# Exploring a nanobody interface with antibiotic biosynthesis monooxygenase

The target is antibiotic biosynthesis monooxygenase from Gammaproteobacteria.

Target sequence: MLAISARIEVASKDIAAYIAAAQSIIEPTHAEPGCHLYAIAVDINLPNVIWITEQWENDDALLAHLAMPHIAEFMAFCGTVEITDMNVIRYDLSAVGPLVLPEA

Starting nanobody, numbered sequentially along the chain: QVQLQESGGGLVQPGGSLRLSCAASGFIDDDSILSWVRQAPGEGREWVSAIRVINGAAYYADSVKGRFTIARDNVKNTLYLLMDSLKSDDTAVYYCARIRPYAALISEFVIWGQGTQVTVSS

The predicted pose of the binder on its target:
Amino acid sequence: MLAISARIEVASKDIAAYIAAAQSIIEPTHAEPGCHLYAIAVDINLPNVIWITEQWENDDALLAHLAMPHIAEFMAFCGTVEITDMNVIRYDLSAVGPLVLPEA
Amino acid sequence: QVQLQESGGGLVQPGGSLRLSCAASGFIDDDSILSWVRQAPGEGREWVSAIRVINGAAYYADSVKGRFTIARDNVKNTLYLLMDSLKSDDTAVYYCARIRPYAALISEFVIWGQGTQVTVSS
């Protein structure tokens, strides 16, 4: 099981177009085998900053996701907007479940 | 770092054909997407076509479907755009780009060529 956290900063002139294009990939991504979580949000303090939170069953599921037609088209679209910063982090998950607080 | 150089633009009459080339210097990773994007005078950039390096799967914007063909020669490390049935609306500067979906940093995400002018007029 792995998780992805992506922080993407888009120029103000392009953020609306980016959001519209990004909305189109959510439902097809949820339908992909091994997709456990795929959510795209606008930062509440920085309206040009997008966070993408993902959880995939394994590397094969993530690689299959990146090979999908809707992702290829979205990535090609991203070449038409000004992305000013990008940071993508992978987390390897030893366990996933509801929050359990540590005992004091 | 990969560098991209377009060529093959020019002046052509409506209904004519052109082949654009994009020569890449440096290694293109298998996870890359190679793309053509165009910009007409006074307009924003418009995505035209893309191809996946790993399997050659090709994608087209609706405005060019059936008229344009994207292709790659892995040996020459060159991307092509075959443009048929050209119209005046196709007049633009055409750029190639290399996109890596796995890029962790913006400097690795997209690399642009310098562009080649295509002009469709009688």
């Amino acid at each position: 099981m792995l998780a992805i956290s992506a922080r993407i900063e888009v120029a103000s002139k392009d953020i609306a177009a980016y959001i519209a294009a990004a909305q189109s990939i959510i439902e097809p991504t949820h339908a992909e085998p091994g997709c456990h979580l795929y959510a795209i949000a606008v930062d509440i303090n920085l309206p040009n900053v997008i966070w993408i939170t993902e959880q995939w069953e394994n590397d094969d599921a993530l690689l299959a996701h990146l090979a999908m037609p809707h992702i290829a088209e979205f990535m090609a679209f991203c070449g038409t907007v000004e992305i000013t910063d990008m940071n993508v982090i992978r987390y390897d998950l030893s366990a996933v479940g509801p929050l359990v607080l540590p005992e004091a | 770092q990969v560098q991209l150089q377009e060529s093959g633009g020019g002046l052509v009459q409506p209904g004519g054909s052109l082949r654009l080339s994009c020569a890449a210097s440096g290694f293109i990773d298998d996870d890359s997407i190679l793309s053509w994007v165009r910009q007409a005078p006074g307009e924003g950039r418009e995505w035209v076509s893309a191809i996946r390096v790993i399997n050659g799967a090709a994608y087209y914007a609706d405005s060019v479907k059936g008229r344009f063909t994207i292709a790659r020669d892995n040996v020459k490390n060159t991307l092509y755009l075959l443009m048929d049935s050209l119209k005046s609306d196709d007049t633009a500067v055409y750029y190639c780009a290399r996109i890596r979906p796995y890029a962790a940093l913006i400097s690795e995400f997209v690399i642009w060529g310098q562009g080649t002018q295509v002009t469709v007029s009688s």

All structures and binding outcomes here are computed rather than measured, so they may be mistaken.

## Trial 1

In the starting binder, Ala50 grazes target Ala76, while three residues of the CDR3 loop reach the target: Ile99 meets Met75, Tyr102 meets Leu63 and Leu66, and Ile106 meets Ile83 and Asp85. Ala50→His/Ile99→Val/Tyr102→Trp/Ile106→Met makes predicted binding much weaker. The variant has no reliable bound structure, so contacts cannot explain the loss. The starting design remains the baseline.

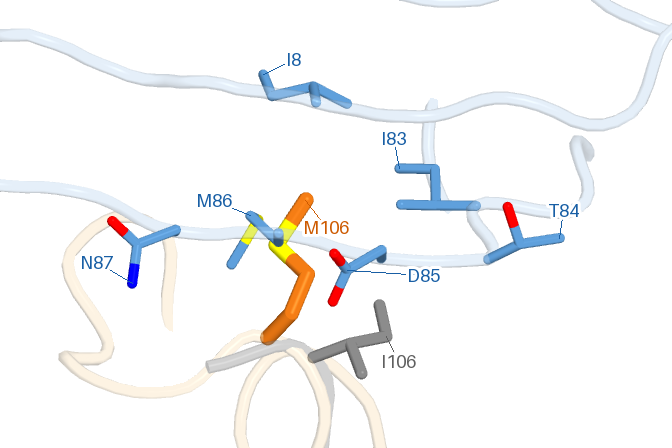
Ile106→Met overlaid on the earlier pose near target Ile83, Asp85 and Met86, with the old side chain gray, the new one orange and target residues blue. These views use one predicted model apiece and draw its polar contacts as dashes; the text goes by what most predictions agree on, which may be fewer bonds.

## Trial 2

Binder Arg52 hydrogen-bonds to the target backbone at Leu66, Ala67 and Met68 and rests against Ala67 and Ala72. Binder Asp31 has no steady partner, Leu105 brushes target Met86 and Asn87, and Ile106 lies on target Ile83 and Asp85. Given Asp31→Asn/Arg52→Met/Leu105→Ser/Ile106→Val, the binder is expected to bind far better. This becomes the baseline.

Met52 keeps the alanine contacts without the hydrogen bonds. Asn31 grazes target Leu63 and Leu66, Ser105 brushes target Met86, and Val106 adds packing against that methionine. Elsewhere, binder Ile33 leaves target Ala72, and binder Ala104 loses its backbone hydrogen bond with target Val88.

Notice the unchanged binder Tyr102: it leaves target Leu63 and now hydrogen-bonds to target Glu54 and His65. This reseating may explain the gain, though no single substitution can take credit.

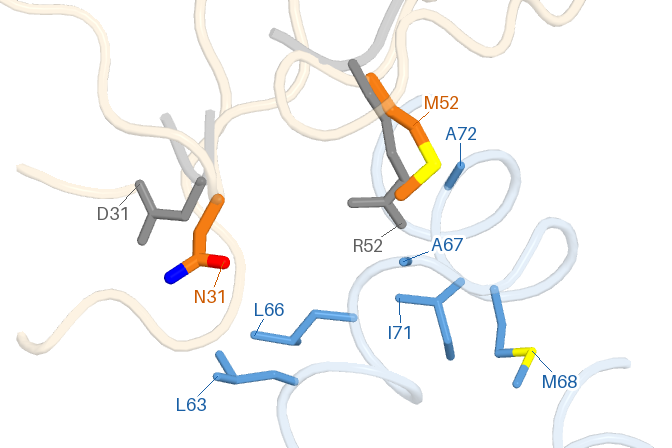
Arg52→Met/Asp31→Asn beside target Leu63, Leu66, Ala67, Met68 and Ala72.

## Trial 3

Binder Ile99 and Pro101 press on target Met75, and Val106 covers target Ile83, Asp85 and Met86. Binder Tyr102 sits among target Ile4, Leu62 and Leu66 while bonding to Glu54 and His65. Modelling Ile99→Tyr/Pro101→Trp/Tyr102→Trp/Val106→His suggests much poorer binding, so the baseline stays. No dependable complex emerges; enlarging four contacting side chains together may overcrowd the loop.

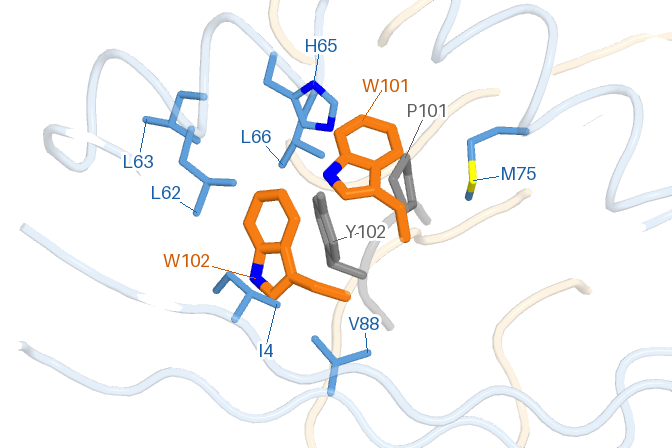
Tyr102→Trp/Pro101→Trp among target Leu62, His65, Leu66 and Met75.

## Trial 4

Binder Met52 lies against target Ala67 and Ala72. In CDR3, Ala103 skims target Met86 and Val88, Ser105 skims target Met86, and Val106 contacts target Ile83, Asp85 and Met86. With Met52→Leu/Ala103→Gly/Ser105→Gly/Val106→Ile, predicted affinity falls far below the baseline, which is kept. The docking is too uncertain to show why, although two new glycines could make the loop costlier to hold in shape.

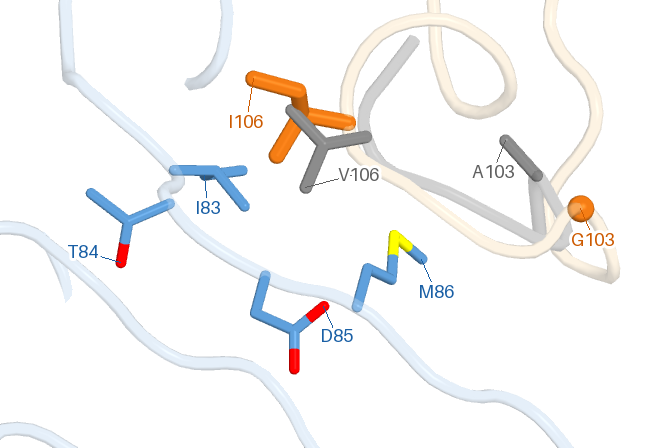
Val106→Ile/Ala103→Gly alongside target Ile83, Thr84, Asp85 and Met86.

## Trial 5

Binder Ile33 touches target Met75, and Met52 touches target Ala67 and Ala72. Binder Ala50 and Ala104 only just reach target Ala76 and Met86, respectively. Relative to the baseline, Ile33→Met/Ala50→Trp/Met52→Tyr/Ala104→Leu makes the modelled interaction much weaker and is dropped. The variant cannot be placed reliably. Added bulk is a possible cause, since a light contact need not mean there is room to grow.

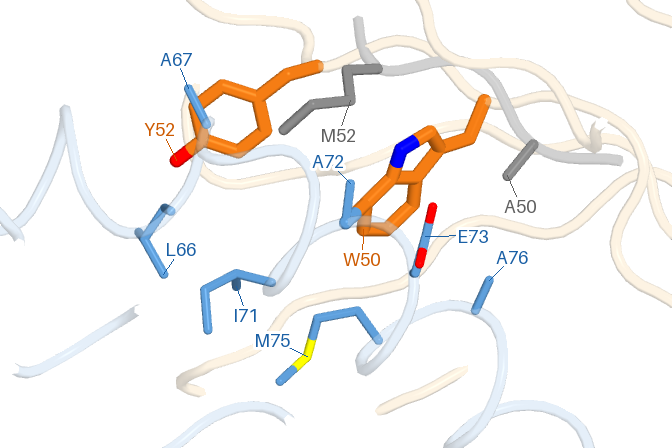
Met52→Tyr/Ala50→Trp near target Ala67, Ala72 and Ala76.

## Trial 6

The binder is changed by Asn31→Gly/Tyr102→Trp. The original asparagine grazes target Leu63 and Leu66, and the tyrosine bonds to target Glu54 and His65. What follows is a large predicted impairment, and the baseline holds.

Gly31 makes no lasting contact. Trp102 still touches target Leu62 and Leu66 but loses Ile4 and both hydrogen bonds. Binder Trp47 gains target Glu73, and binder Val106 trades target Met86 for Thr84. Tryptophan's larger ring probably cannot reproduce tyrosine's polar fit, though the glycine may contribute too.

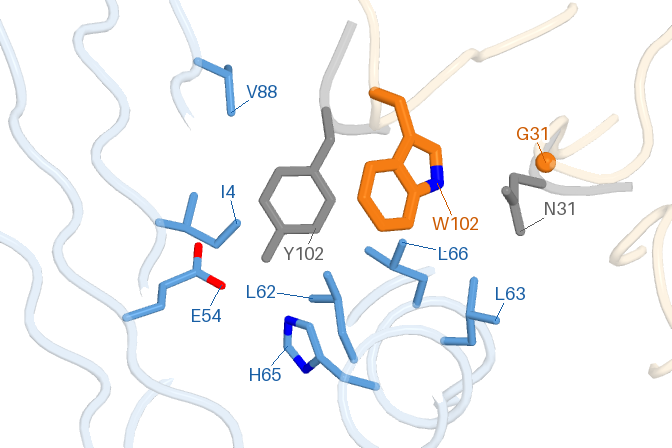
Tyr102→Trp/Asn31→Gly with target Glu54, Leu62, Leu63, His65 and Leu66.

## Trial 7

Binder Ile99 rests on target Met75, while Tyr102 supplies the hydrogen bonds to target Glu54 and His65. Ile99→Thr/Tyr102→Phe makes computed binding much weaker and is not carried forward.

Thr99 retains target Met75, and binder Val106 loses target Met86. Phe102 nestles among target Ile4, Leu62, Leu66 and Val88 but forms neither hydrogen bond. Phenylalanine is tyrosine without the hydroxyl, which suggests that aromatic packing alone is insufficient here. The more polar residue at position 99 could share the blame.

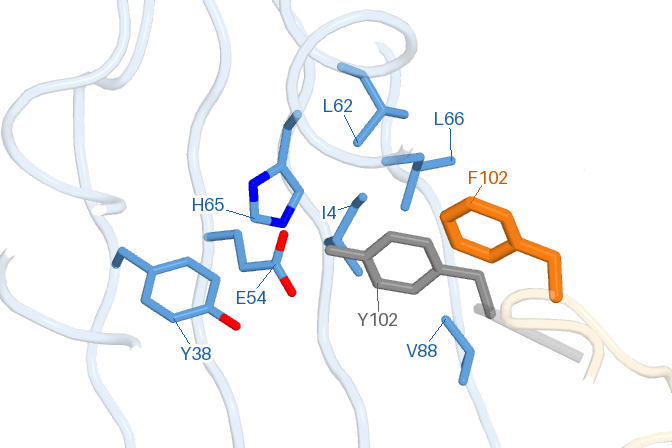
Tyr102→Phe among target Ile4, Glu54, Leu62, His65, Leu66 and Val88.

## Trial 8

Binder Ala104 lightly touches target Met86, and binder Val110 has no consistent contact. If the binder is given Ala104→Gly/Val110→Lys, it is predicted to bind better. Both substitutions join the baseline.

Gly104 keeps the light touch. Lys110 lies against target Gly79 and hydrogen-bonds to the backbone of target Cys78 and Val81. A helix ends here, and the exposed carbonyls at such ends suit a positively charged donor. That is a plausible source of the gain, although the glycine's share is unknown. Binder Val106 again loses target Met86, so that contact seems dispensable.

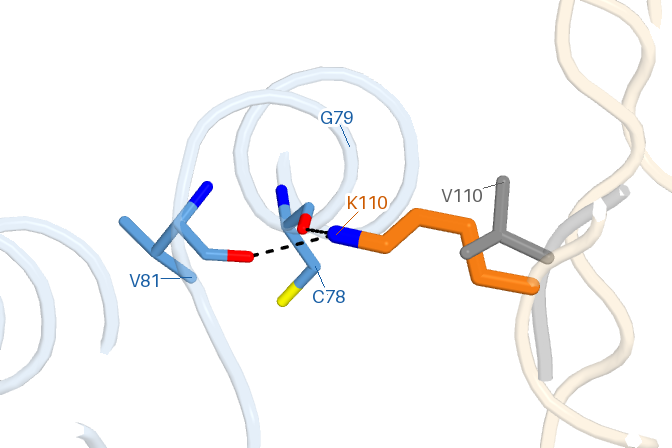
Val110→Lys beside target Cys78, Gly79 and Val81.

## Trial 9

Binder Tyr59 spans target Pro69, Ala72 and Glu73, and Ile99 meets target Met75. Evaluating Tyr59→Val/Ile99→Arg suggests far poorer predicted binding, leaving the baseline unchanged. Without a trustworthy structure, the reasons are guesses: valine may cover too little of the helix, and arginine may bury a charge against methionine.

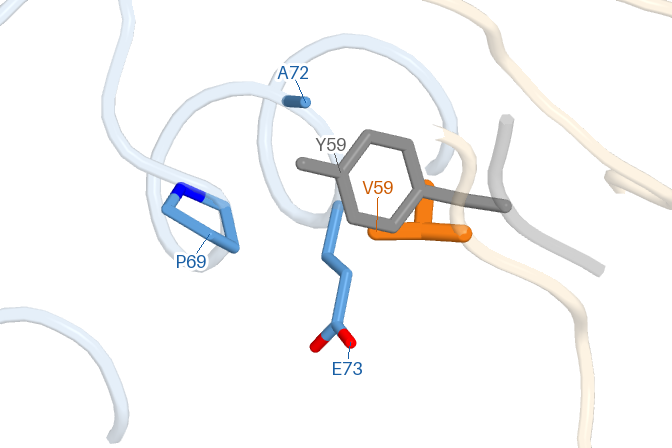
Tyr59→Val facing target Pro69, Ala72 and Glu73.

## Trial 10

Binder Asn55 brushes target Ala67, while Tyr102 occupies its site beside target Glu54 and His65. For Asn55→Gln/Tyr102→Pro, expected affinity is greatly diminished, and the baseline stands. No convincing binding geometry appears. Proline removes both the aromatic ring and the hydroxyl, and it may also bend the loop.

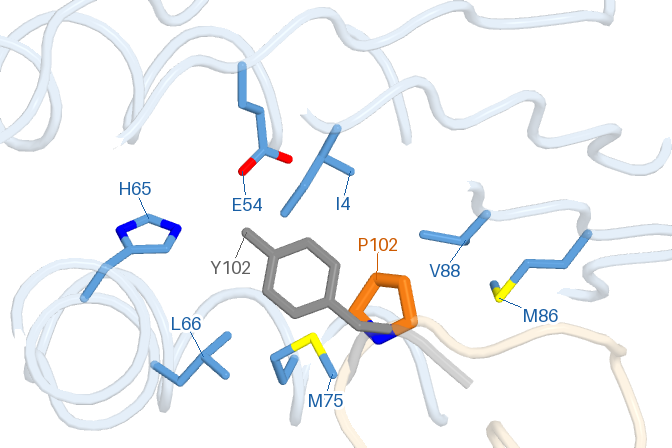
Tyr102→Pro near target Ile4, Glu54, His65 and Leu66.

## Trial 11

Binder Tyr59 covers target Pro69, Ala72 and Glu73, while binder Ala103, Gly104 and Ser105 all skim target Met86. Compared with the baseline, Tyr59→Ala/Ala103→Phe/Gly104→Lys/Ser105→Arg makes the predicted interaction far weaker and is set aside. The new contacts are uncertain, but the variant may both uncover the helix and crowd the target strand.

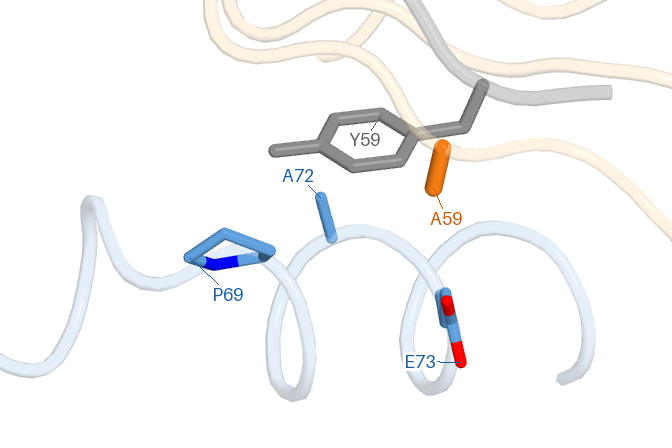
Tyr59→Ala opposite target Pro69, Ala72 and Glu73.

## Trial 12

The binder receives Met52→Gln/Tyr102→Pro/Ser105→Arg/Lys110→Val. The outgoing methionine contacts target Ala67 and Ala72, and the serine grazes target Met86. The tyrosine bonds to target Glu54 and His65, and the lysine to target Cys78 and Val81. A severe impairment of computed binding follows, so the baseline is retained. No clear pose results; removing both hydrogen-bonding side chains is a likely cause.

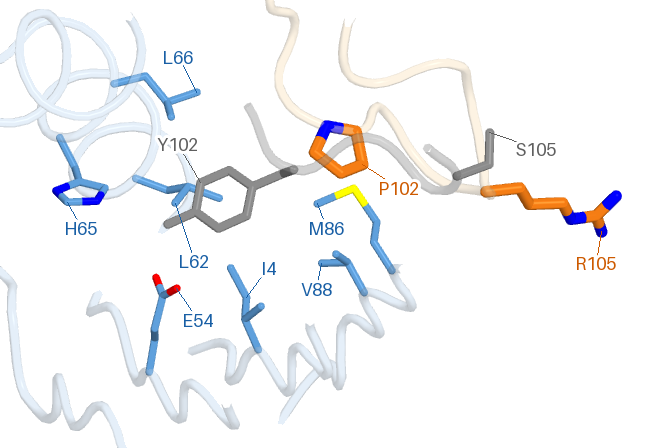
Tyr102→Pro/Ser105→Arg overlaid on the earlier pose near target Glu54, His65 and Met86.

## Trial 13

In the current baseline, Asn31 rests on target Leu66 and Ile54 grazes target Ala67. Binder Tyr59 covers the target helix around Ala72, and Ile99 meets target Met75. Asn31→Ser/Ile54→Met/Tyr59→Trp/Ile99→Arg makes modelled binding much weaker and is discarded. The complex is too uncertain to interpret, but as in trial 9, arginine may be unwelcome at a hydrophobic contact.

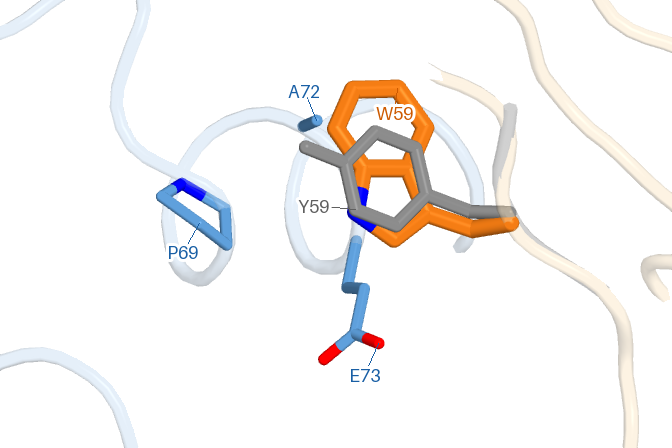
Tyr59→Trp superimposed on the earlier pose beside target Pro69, Ala72 and Glu73.

## Trial 14

Binder Met52 sits against target Ala67 and Ala72, and Ser105 just reaches target Met86. Given Met52→Phe/Ser105→Phe, the binder is expected to bind far worse, so the baseline continues. There is no reliable pose to inspect. A rigid ring at position 52, also present in trial 5, may fit less well than flexible methionine.

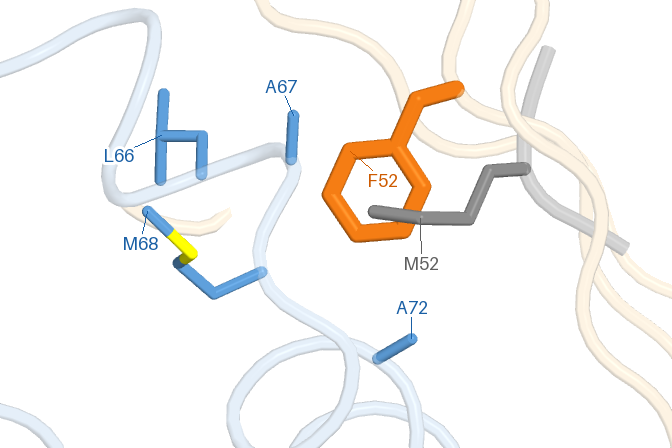
Met52→Phe next to target Leu66, Ala67, Met68 and Ala72.

## Trial 15

Binder Ile54 and Ser105 brush target Ala67 and Met86, respectively. Binder Tyr59 lies across target Pro69, Ala72 and Glu73, and Pro101 now touches target Leu66 and Met75. Modelling Ile54→Lys/Tyr59→Lys/Pro101→Thr/Ser105→Leu suggests much poorer binding, and the baseline stays. The placement is unresolved, though losing tyrosine's broad face and proline's restraint on the loop could both matter.

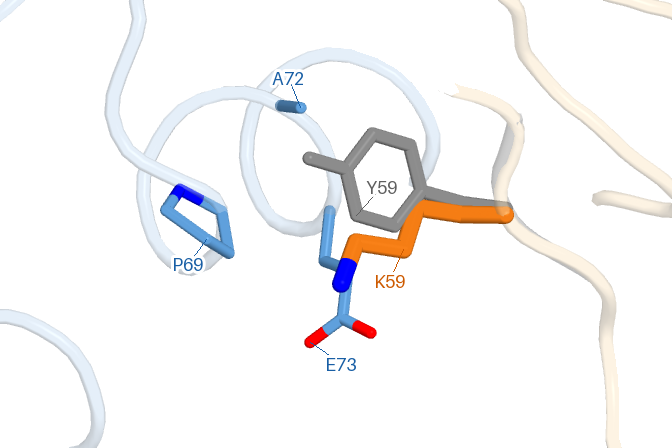
Tyr59→Lys laid onto the earlier pose by target Pro69, Ala72 and Glu73.

## Trial 16

Binder Phe109 fits among target Met75, Cys78, Ile83 and Met86. Binder Ile33 also meets that Met75, Val106 contacts target Ile83 and Asp85, and Lys110 bonds to the target helix end. With Ile33→Met/Val106→Ile/Phe109→Val/Lys110→Leu, predicted affinity drops sharply, and the baseline is kept. No credible complex is found. Valine may underfill the phenylalanine's site, and leucine's side chain cannot donate hydrogen bonds.

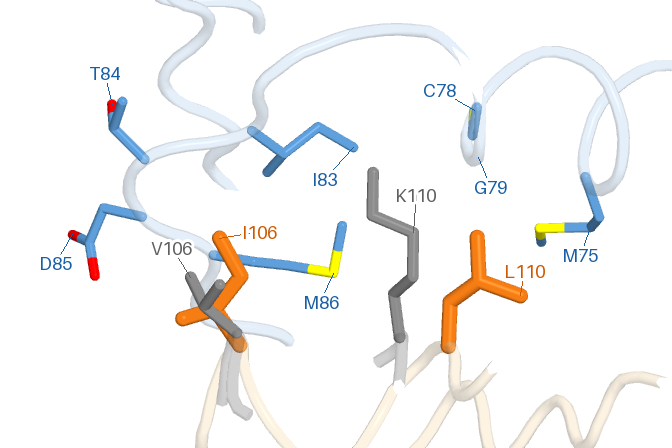
Val106→Ile/Lys110→Leu near target Cys78, Gly79, Ile83 and Asp85.

## Trial 17

Binder Tyr102 engages target Glu54, His65 and their hydrophobic neighbours, while Phe109 bridges target Met75, Cys78, Ile83 and Met86. Relative to the baseline, Tyr102→Thr/Phe109→Val makes the computed interaction far weaker and is not adopted. The new contacts cannot be assigned, but these short, branched side chains probably lack the reach of the rings they replace.

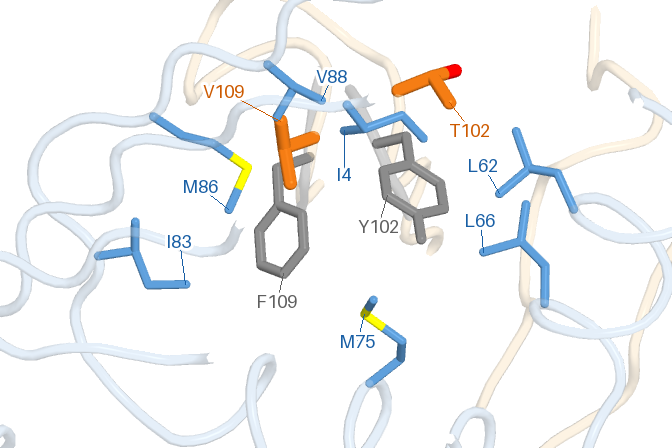
Tyr102→Thr/Phe109→Val among target Ile4, Leu66, Met75, Ile83 and Met86.

## What this target wants from a binder

The best design is the baseline from trial 8, carrying Asp31→Asn/Arg52→Met/Ala104→Gly/Leu105→Ser/Ile106→Val/Val110→Lys. It is predicted to bind far better than the start, with moderate confidence in the modelled interface.

Final sequence: QVQLQESGGGLVQPGGSLRLSCAASGFIDDNSILSWVRQAPGEGREWVSAIMVINGAAYYADSVKGRFTIARDNVKNTLYLLMDSLKSDDTAVYYCARIRPYAGSVSEFKIWGQGTQVTVSS

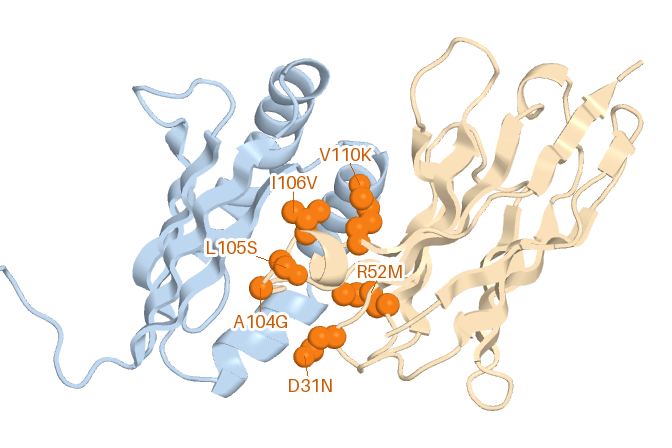
The whole final complex, with the target pale blue, the binder pale orange and side chains that differ from the start as orange spheres.

The predictions favor hydrophobic cover for target Met75, supplied by binder Ile33, Ile99, Pro101 and Phe109. Along the target helices, they favor a flexible methionine at binder position 52 and a broad tyrosine at 59, with a compact valine at 106 against target Ile83 and Asp85. Binder framework residues Val37, Arg45, Trp47 and Trp112 cover target Ala76, Phe77, Gly79 and Thr80, though their importance is untested.

The favored polar contacts come from binder Tyr102, whose ring packs while its hydroxyl can reach target Glu54 and His65, and binder Lys110, which bonds to the target backbone at a helix end. Binder positions 103 to 105 stay small.

The predictions argue against replacing Tyr102, shrinking Tyr59 or Phe109, placing a charge at position 99, or adding bulk at 50, 52 or the CDR3 tip. Every trial combines substitutions, so each of these preferences remains an inference.